Engineer: This site on a bacterial YutG/PgpA domain-containing protein mixes greasy helical side chains with glutamates, lysines and loop backbone. How does a nanobody cover the greasy parts while accommodating the polar ones?

The target sequence is: MAKEGINLKDLINTALEMYIPHPKLGTKEEMARKLREEFKKTFQDVNVCALVIAGLYLEEAGKKGLIPGLSREEYRKDPVHLIADELLGIQIAQYIAGSRALFEFERFDKKKPGILKGLPPVMDDVIGGLIAGVLVKVCS

The starting nanobody is: QLQLVESGGGLVQAGGSLRLSCTASGSTFLMGWFRQGPGKEREFVAYIWVPVDLTYYADSVKGRFTISRDNAKNTLYLQMNSLKSEDTAVYYCAAFTLTPDHDEVWGKGTRVTVSS

The two are predicted to dock like this:
């Protein structure tokens, strides 16, 4: 059983699944070092932390049936008319790395690399946006 | 289902120290300590963002309390030094996970009593 907390290596490896090595950007190993430093810096930004916390509580509210107009049972089916999770993910990515991050967020949302495929509906978009934003930033 | 088990509470003299532990049975992303004193509302004590070990403290405990983690043991600690009677409370461990089945989870609490 996985008894460890989610660590920085999980975030880095998820980002690296989407990284395409290029001579100007370096190997995956070189990129891993850049990602490590940038994730640490990114979590020091109060706005990133606030947006991640907003996602955590939105996920909680959805799971508990507390979102007006959306029952607990409807939430479990990943309702197509709820797009707030995607909006949060887009805004986190864009806050971190600007408009280039929107393209990368879409790639993460479609592919769901690494830990994203095991995350619940709101947090897969929120963490996907965080990781996509960081990847774009270190590749800029 | 994620479970949090606190330990380490007890009776201690003012000026003394205690170390609280909280062991998580599964993945965690954000963990923290809260406390509720007699007749008071539950209040924030300290947080840690698990992936990066970034910590935050309530003003009332800064410089006296230290939050930390052992990732291999999935255990959260609160080192409490220079304890005051005002620190008397039930201390709760709390966590958020990133798994599909988990919500915000709270432990049952561990009692700390600081005698004068």
């Amino acid at each position: 059983m996985a008894k460890e907390g989610i660590n920085l290596k999980d975030l880095i490896n998820t980002a690296l699944e989407m990284y395409i090595p290029h001579p100007k950007l370096g190997t995956k190993e070189e990129m891993a070092r850049k990602l490590r430093e940038e994730f640490k810096k990114t979590f020091q930004d109060v706005n990133v932390c606030a947006l991640v916390i907003a996602g955590l509580y939105l996920e909680e509210a959805g799971k508990k049936g507390l979102i007006p107009g959306l029952s607990r049972e409807e939430y479990r089916k990943d309702p197509v008319h709820l797009i707030a999770d995607e909006l949060l993910g887009i805004q986190i990515a864009q806050y971190i790395a600007g408009s280039r991050a929107l393209f990368e967020f879409e790639r993460f949302d479609k592919k769901k690399p690494g830990i994203l495929k095991g995350l619940p509906p709101v947090m897969d978009d929120v963490i996907g946006g965080l990781i996509a934003g960081v990847l774009v930033k270190v590749c800029s | 289902q994620l479970q949090l088990v606190e330990s380490g509470g007890g009776l201690v003299q003012a000026g003394g120290s205690l170390r609280l532990s909280c062991t998580a049975s599964g993945s965690t992303f954000l963990m923290g300590w809260f406390r509720q004193g007699p007749g008071k509302e539950r209040e924030f004590v300290a947080y840690i963002w698990v992936p990066v070990d970034l910590t935050y403290y309530a003003d009332s405990v800064k410089g006296r309390f230290t939050i930390s983690r052992d990732n291999a043991k999935n255990t959260l600690y609160l080192q409490m030094n220079s304890l005051k009677s005002e620190d008397t409370a039930v201390y709760y461990c709390a966590a958020f996970t990133l798994t599909p089945d988990h919500d915000e989870v709270w432990g049952k609490g561990t009692r700390v009593t600081v005698s004068s």

Analyst: Every structure and binding effect we discuss is computed rather than measured. Numbering runs sequentially along each chain, without an antibody scheme.

Engineer: The starting design is the current lead, and its Ser27 hydrogen-bonds to the backbone of target Glu4. Does aspartate in place of Ser27 leave binding intact?

Analyst: No, it impairs predicted binding. No reliable pose emerges, but aspartate cannot donate a hydrogen bond as serine does, and its charge may be unwelcome beside a glutamate.

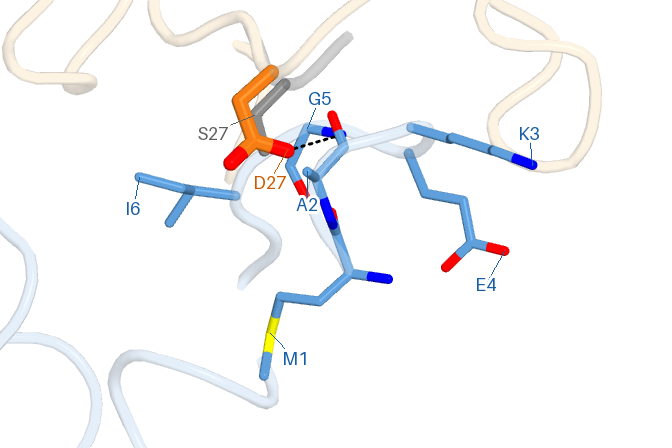
Aspartate in place of Ser27 near target Lys3, Glu4 and Gly5, with the old side chain gray, the new one orange and target residues blue. Only one of the repeated predictions is pictured each time, with dashes for its possible hydrogen bonds; some don't hold up in repeat predictions, and the text doesn't count them.

Engineer: Binder Tyr56 only grazes target Phe43 and Cys49. Which direction does affinity move with tryptophan in its place?

Analyst: Downward, in the prediction. The mutant's placement is uncertain, so I can only suggest that the larger ring fits poorly here.

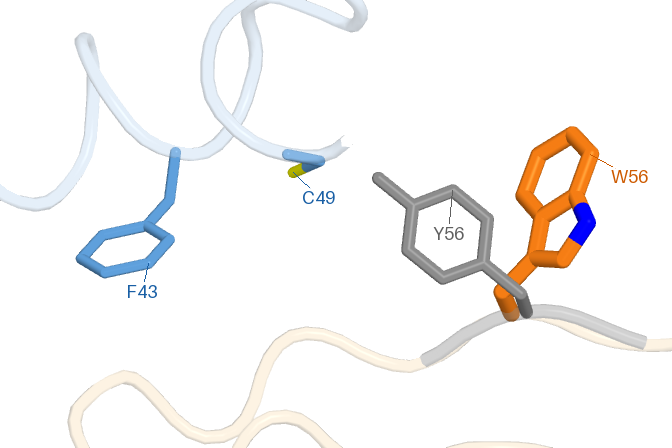
Tryptophan in place of Tyr56, with target Phe43 and Cys49.

Engineer: Binder Pro51 rests against target Ile6 and Asn7 and shares a backbone hydrogen bond with Leu8. With phenylalanine in its place, does the nanobody hold on more tightly?

Analyst: Seemingly not; its predicted grip loosens greatly, and its position is unresolved. Proline's compact, rigid ring may shape the binder loop for that backbone pairing.

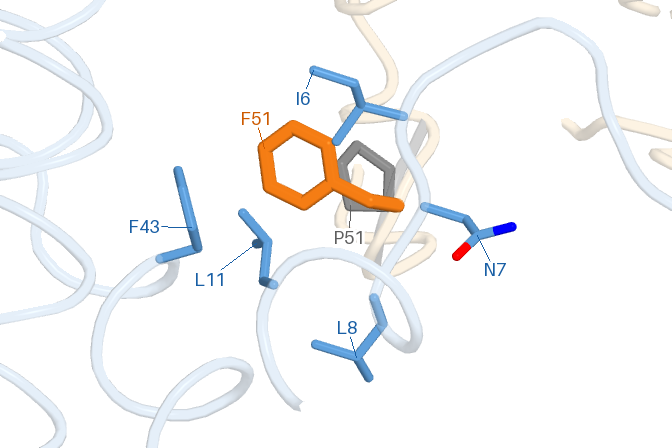
Phenylalanine in place of Pro51, with target Ile6, Asn7 and Leu8.

Engineer: Binder Phe96 lies against target Leu56 and Tyr57. Is binding enhanced by leucine in place of Phe96?

Analyst: No, predicted binding is sharply diminished. There is no dependable structure, but leucine is also hydrophobic, which suggests that the ring's reach or flat face matters.

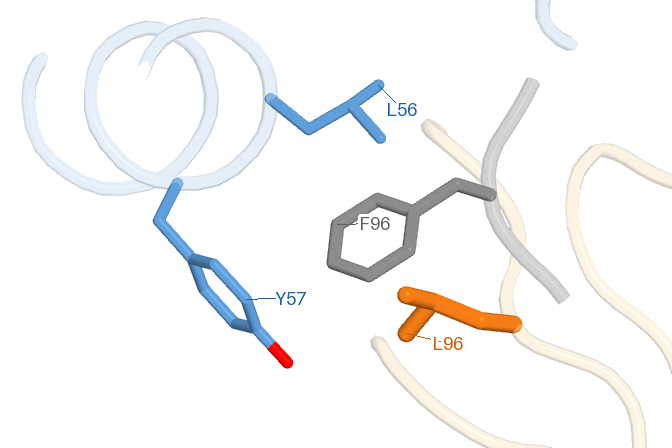
Leucine in place of Phe96, with target Leu56 and Tyr57.

Engineer: The backbone of binder His102 hydrogen-bonds to target Lys63. Does aspartate in place of His102 make this a better binder?

Analyst: No, a much worse one by prediction, with no settled pose. Target Glu59 and Glu60 lie nearby and probably repel the added carboxylate.

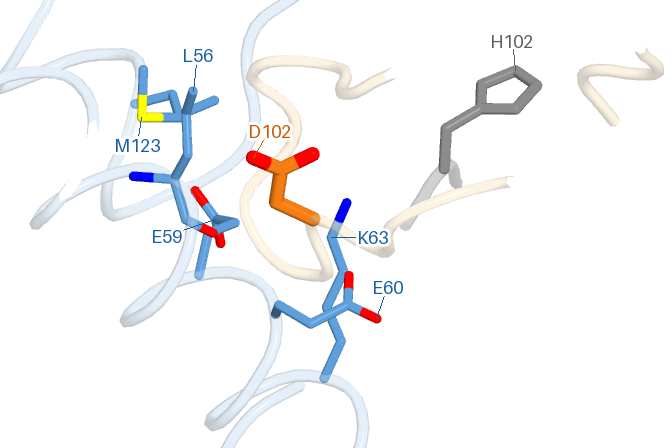
Aspartate in place of His102, laid onto the earlier design's pose, with target Glu59, Glu60 and Lys63.

Engineer: Does valine in place of binder Pro51, beside target Ile6, Asn7 and Leu8, leave binding intact?

Analyst: No, it is expected to impair binding, though less than phenylalanine. Its contacts are uncertain. Valine is close to proline in size, so the missing backbone restraint may be part of the cost.

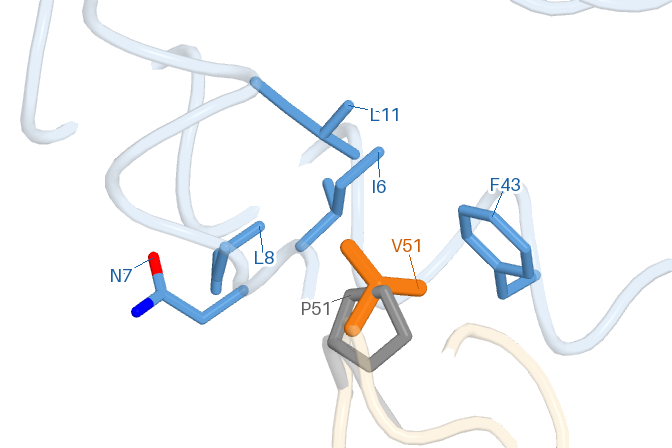
Valine in place of Pro51, with target Ile6, Asn7 and Leu8.

Engineer: Binder Leu98 nestles among target Ile6, Leu119, Met123 and Ile127. Which way does affinity move with histidine in its place?

Analyst: Steeply downward, as computed. No trustworthy pose results, but burying a polar ring among these greasy side chains would likely strip away its water without supplying good hydrogen-bond partners.

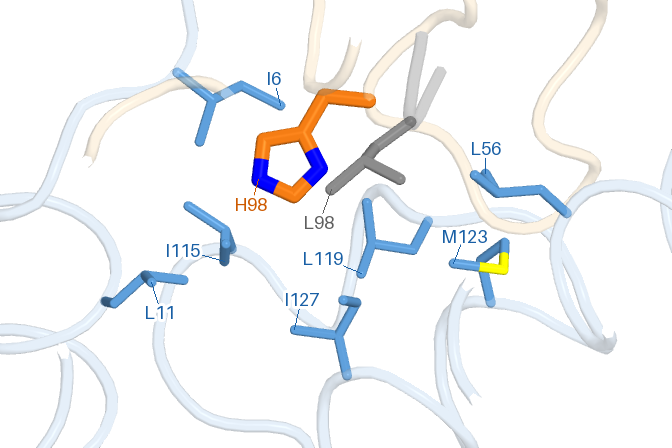
Histidine in place of Leu98, laid onto the earlier design's pose, with target Ile6, Leu119, Met123 and Ile127.

Engineer: Binder Trp49 covers target Phe43, Cys49, Val52 and Ile53. Does the mutant with phenylalanine in its place hold on more tightly?

Analyst: Seemingly not; its modelled grip is far looser and its placement unclear. The smaller ring probably cannot span the patch that tryptophan covers.

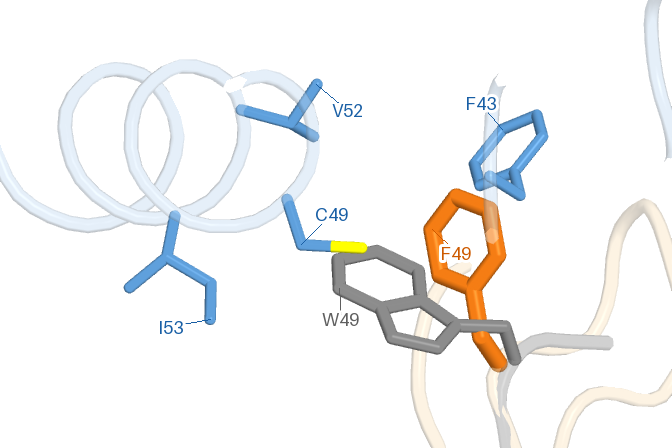
Phenylalanine in place of Trp49, laid onto the earlier design's pose, with target Phe43, Cys49, Val52 and Ile53.

Engineer: Binder Glu104 hydrogen-bonds through its backbone to target Glu60, and their negative charges sit close together. Is binding enhanced by isoleucine in place of Glu104?

Analyst: No, it is predicted to diminish, and the geometry is uncertain. Removing the like charge is apparently insufficient; a branched, nonpolar side chain may suit this polar spot poorly.

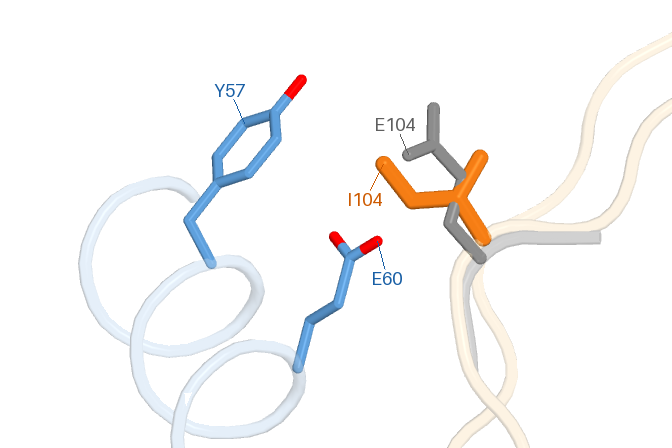
Isoleucine in place of Glu104, with target Tyr57 and Glu60.

Engineer: Binder Leu54 touches target Phe43 and Gln44. Does valine in place of Leu54 make a better binder?

Analyst: Yes, a far better one in the prediction, and it becomes the current lead. Valine keeps both contacts and adds target Lys40. Binder Tyr56 now settles against target Gln44 and Cys49 and hydrogen-bonds to the Gln44 backbone. Meanwhile binder Thr28, Val50 and Leu98 lose contacts with target Ile6, Gly5 and Ile127, respectively. The shorter side chain may let its neighbors seat closer to the helix.

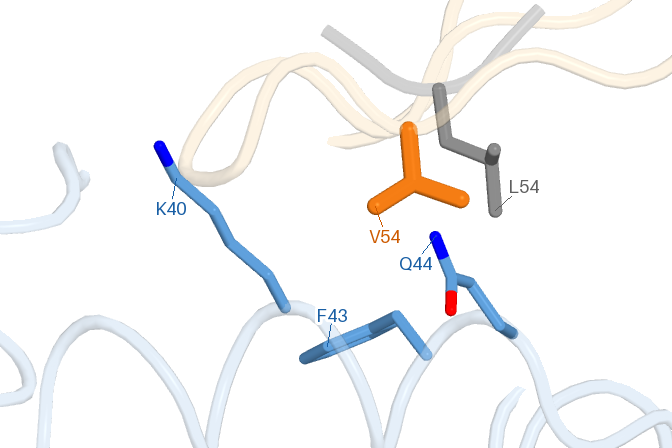
Valine in place of Leu54, with target Lys40, Phe43 and Gln44.

Engineer: In this lead, Phe29 meets target Val52, Leu56 and Ile127. Does tyrosine in place of Phe29 leave binding intact?

Analyst: No, it severely impairs computed binding. Without a reliable pose, my inference is that the added hydroxyl finds neither room nor a partner among those hydrocarbons.

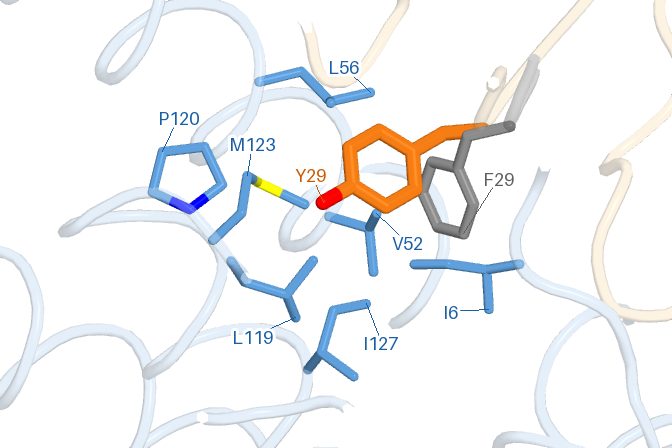
Tyrosine in place of Phe29, with target Val52, Leu56 and Ile127.

Engineer: Binder Leu98 now contacts target Ile6, Leu119 and Met123. Where does affinity move with isoleucine in its place?

Analyst: Essentially nowhere; predicted affinity stays put, and the lead keeps leucine. Isoleucine touches the same residues. Taken with the histidine mutant, this suggests that the pocket cares more about hydrophobicity than exact branching.

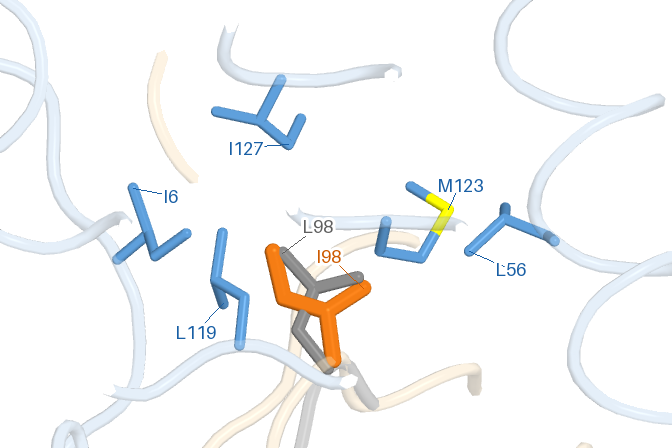
Isoleucine in place of Leu98, with target Ile6, Leu119 and Met123.

Engineer: Binder Tyr56 hydrogen-bonds to the backbone of target Phe43 and Gln44 and leans on Gln44 and Cys49. Does phenylalanine in its place tighten the hold?

Analyst: Seemingly not; the predicted grip stays similar, so tyrosine remains. The hydrogen bonds go, the ring contacts persist, and binder Phe29 gains target Phe43. Given the earlier tryptophan result, ring fit may matter more than the hydroxyl.

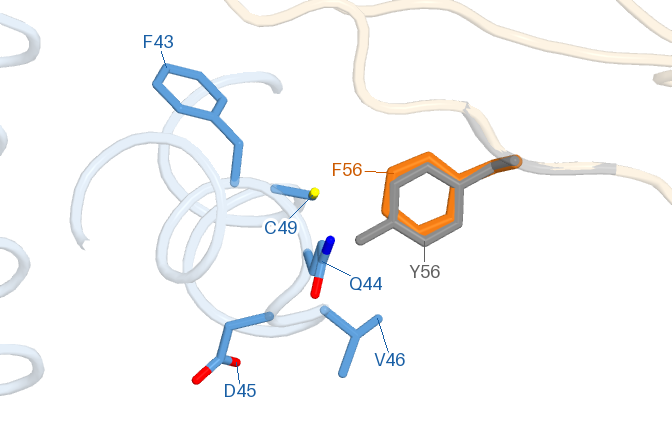
Phenylalanine in place of Tyr56, with target Phe43, Gln44 and Cys49.

Engineer: With Val54 present, binder Pro51 still meets target Ile6, Asn7 and Leu8. Is binding enhanced by phenylalanine in place of Pro51 here?

Analyst: No, it is greatly diminished in the model. Phenylalanine keeps target Asn7 and the Leu8 backbone bond but trades Ile6 for Leu11 and Phe43. Binder Asp103 gains contact with target Lys63, while binder Glu104 loses a hydrogen bond to target Tyr57. The new packing apparently cannot replace proline's fit and rigidity.

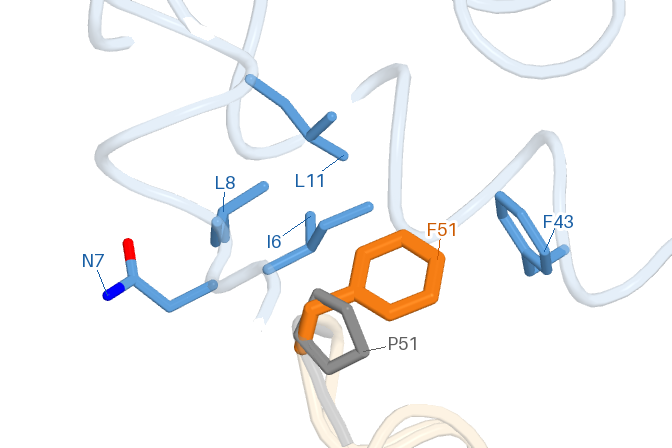
Phenylalanine in place of Pro51, with target Asn7, Leu8, Leu11 and Phe43.

Engineer: The lead's Glu104 touches and hydrogen-bonds to target Tyr57, still close to Glu60. Does histidine in place of Glu104 make a better binder?

Analyst: Yes, it is predicted to, and this becomes the current lead. Histidine lies against both residues and hydrogen-bonds to Glu60. Binder Phe29, Trp49 and Leu98 gain hydrophobic contacts, while binder Val54, Tyr56 and Thr99 give up some interactions. Histidine probably relieves the repulsion while offering a flat, polar ring that isoleucine lacks, although isoleucine appears only on the starting design.

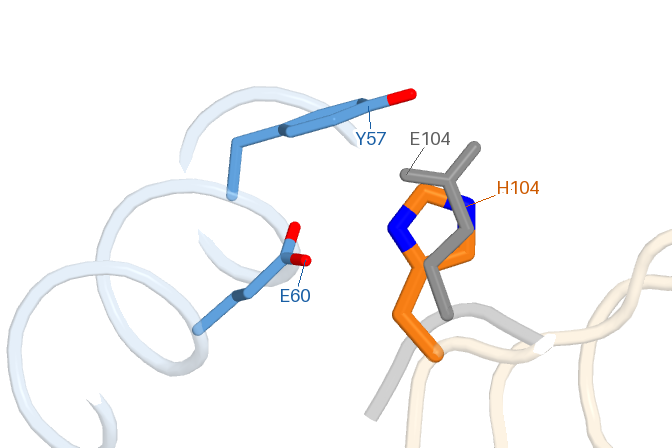
Histidine in place of Glu104, with target Tyr57 and Glu60.

Engineer: Binder His102 now touches target Leu56, Glu59, Glu60 and Pro120, with hydrogen bonds to the Leu56 backbone and, through its own backbone, to Lys63. Does valine in its place leave binding intact?

Analyst: Yes, and it improves predicted binding, so Val102 joins Val54 and His104 in the current lead. Valine retains the Leu56 and Glu59 packing and the Lys63 bond. Binder Leu30, Val54 and Tyr56 pick up packing with target Ile53, Lys40 and Gln44, respectively, while the recent gains at binder Phe29, Trp49 and Leu98 lapse. A compact, uncharged residue may fit more easily beside the acidic helix.

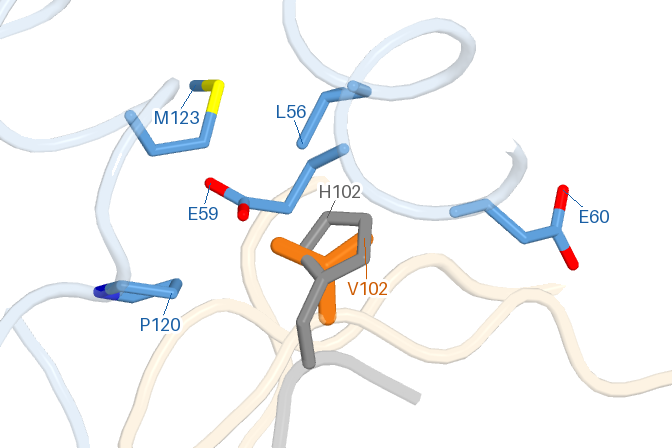
Valine in place of His102, with target Leu56, Glu59, Glu60 and Pro120.

Engineer: Which direction does affinity move with tryptophan in place of that Val102, which sits against target Leu56 and Glu59?

Analyst: Downward, by prediction, so valine stays. Tryptophan touches target Glu59, Glu60, Lys63 and Pro120 but leaves Leu56. Binder Leu98 regains target Ile127 and binder His104 regains target Glu60, yet the packing just gained by binder Leu30, Val54 and Tyr56 disappears. The bulk may shift how the nanobody sits.

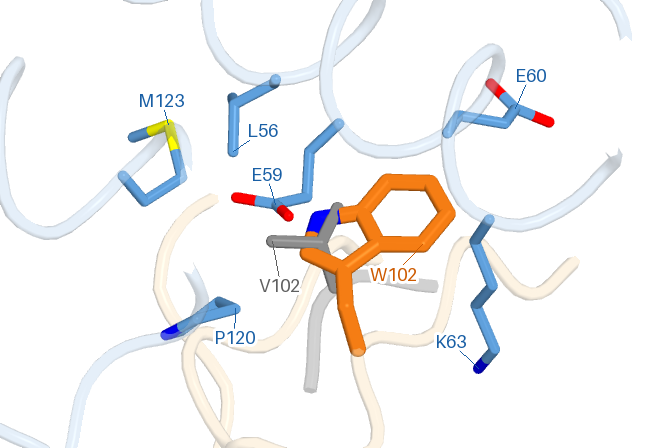
Tryptophan in place of Val102, with target Leu56, Glu59, Glu60, Lys63 and Pro120.

Engineer: This lead's Pro51 also rests on target Ile6 and Asn7 and pairs with the Leu8 backbone. With phenylalanine in its place, does it hold on more tightly?

Analyst: Seemingly not; the expected grip loosens drastically, with no convincing pose. The preference for proline persists across these backgrounds, which points to a local requirement of loop shape.

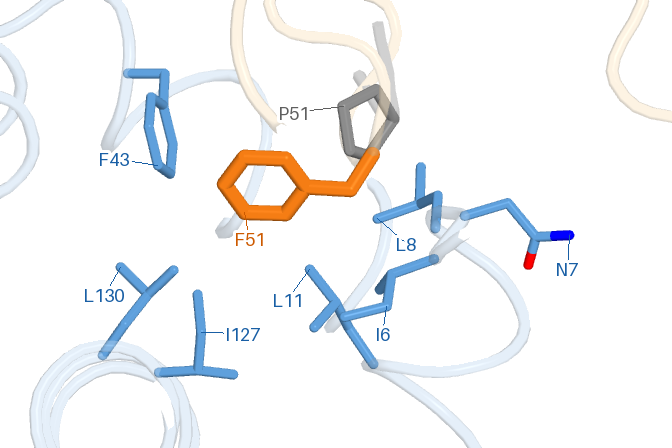
Phenylalanine in place of Pro51, with target Ile6, Asn7, Leu8 and Leu11.

Engineer: Which design comes out best overall?

Analyst: The one with valine in place of Leu54, valine in place of His102 and histidine in place of Glu104. It is predicted to bind far better than the start, and its interface is modelled with confidence.

Its sequence is: QLQLVESGGGLVQAGGSLRLSCTASGSTFLMGWFRQGPGKEREFVAYIWVPVDVTYYADSVKGRFTISRDNAKNTLYLQMNSLKSEDTAVYYCAAFTLTPDVDHVWGKGTRVTVSS

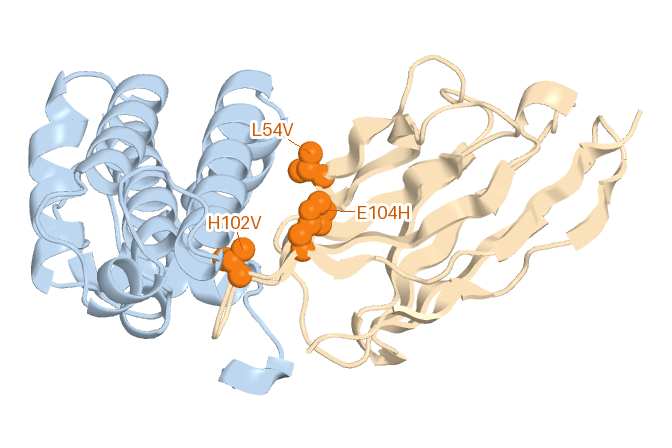
The whole final complex, with the target pale blue, the binder pale orange and side chains that differ from the start as orange spheres.

Engineer: So what does this target want from a binder?

Analyst: The predictions favor a closely fitted hydrophobic center. Binder Trp49 spans target Phe43, Cys49, Val52 and Ile53; binder Phe29 meets target Val52, Leu56 and Ile127; and binder Phe96 covers target Leu56 and Tyr57. Binder position 98 takes leucine or isoleucine against target Ile6, Leu119 and Met123.

Around that center, they favor a binder with proline at 51 for backbone pairing, compact valines at 54 and 102, tyrosine or phenylalanine at 56, and histidine at 104 against target Tyr57. Binder Asp103 forms a modelled salt bridge with target Lys63, though no mutation tests its worth.

They argue against shrinking the binder's Trp49 or Phe96, adding polarity at 29 or 98, and placing oversized rings at 51, 56 or 102. They also disfavor acidic side chains at 27, 102 and 104, near the target's glutamates, though at 104 simply swapping the charge for a greasy isoleucine does not help.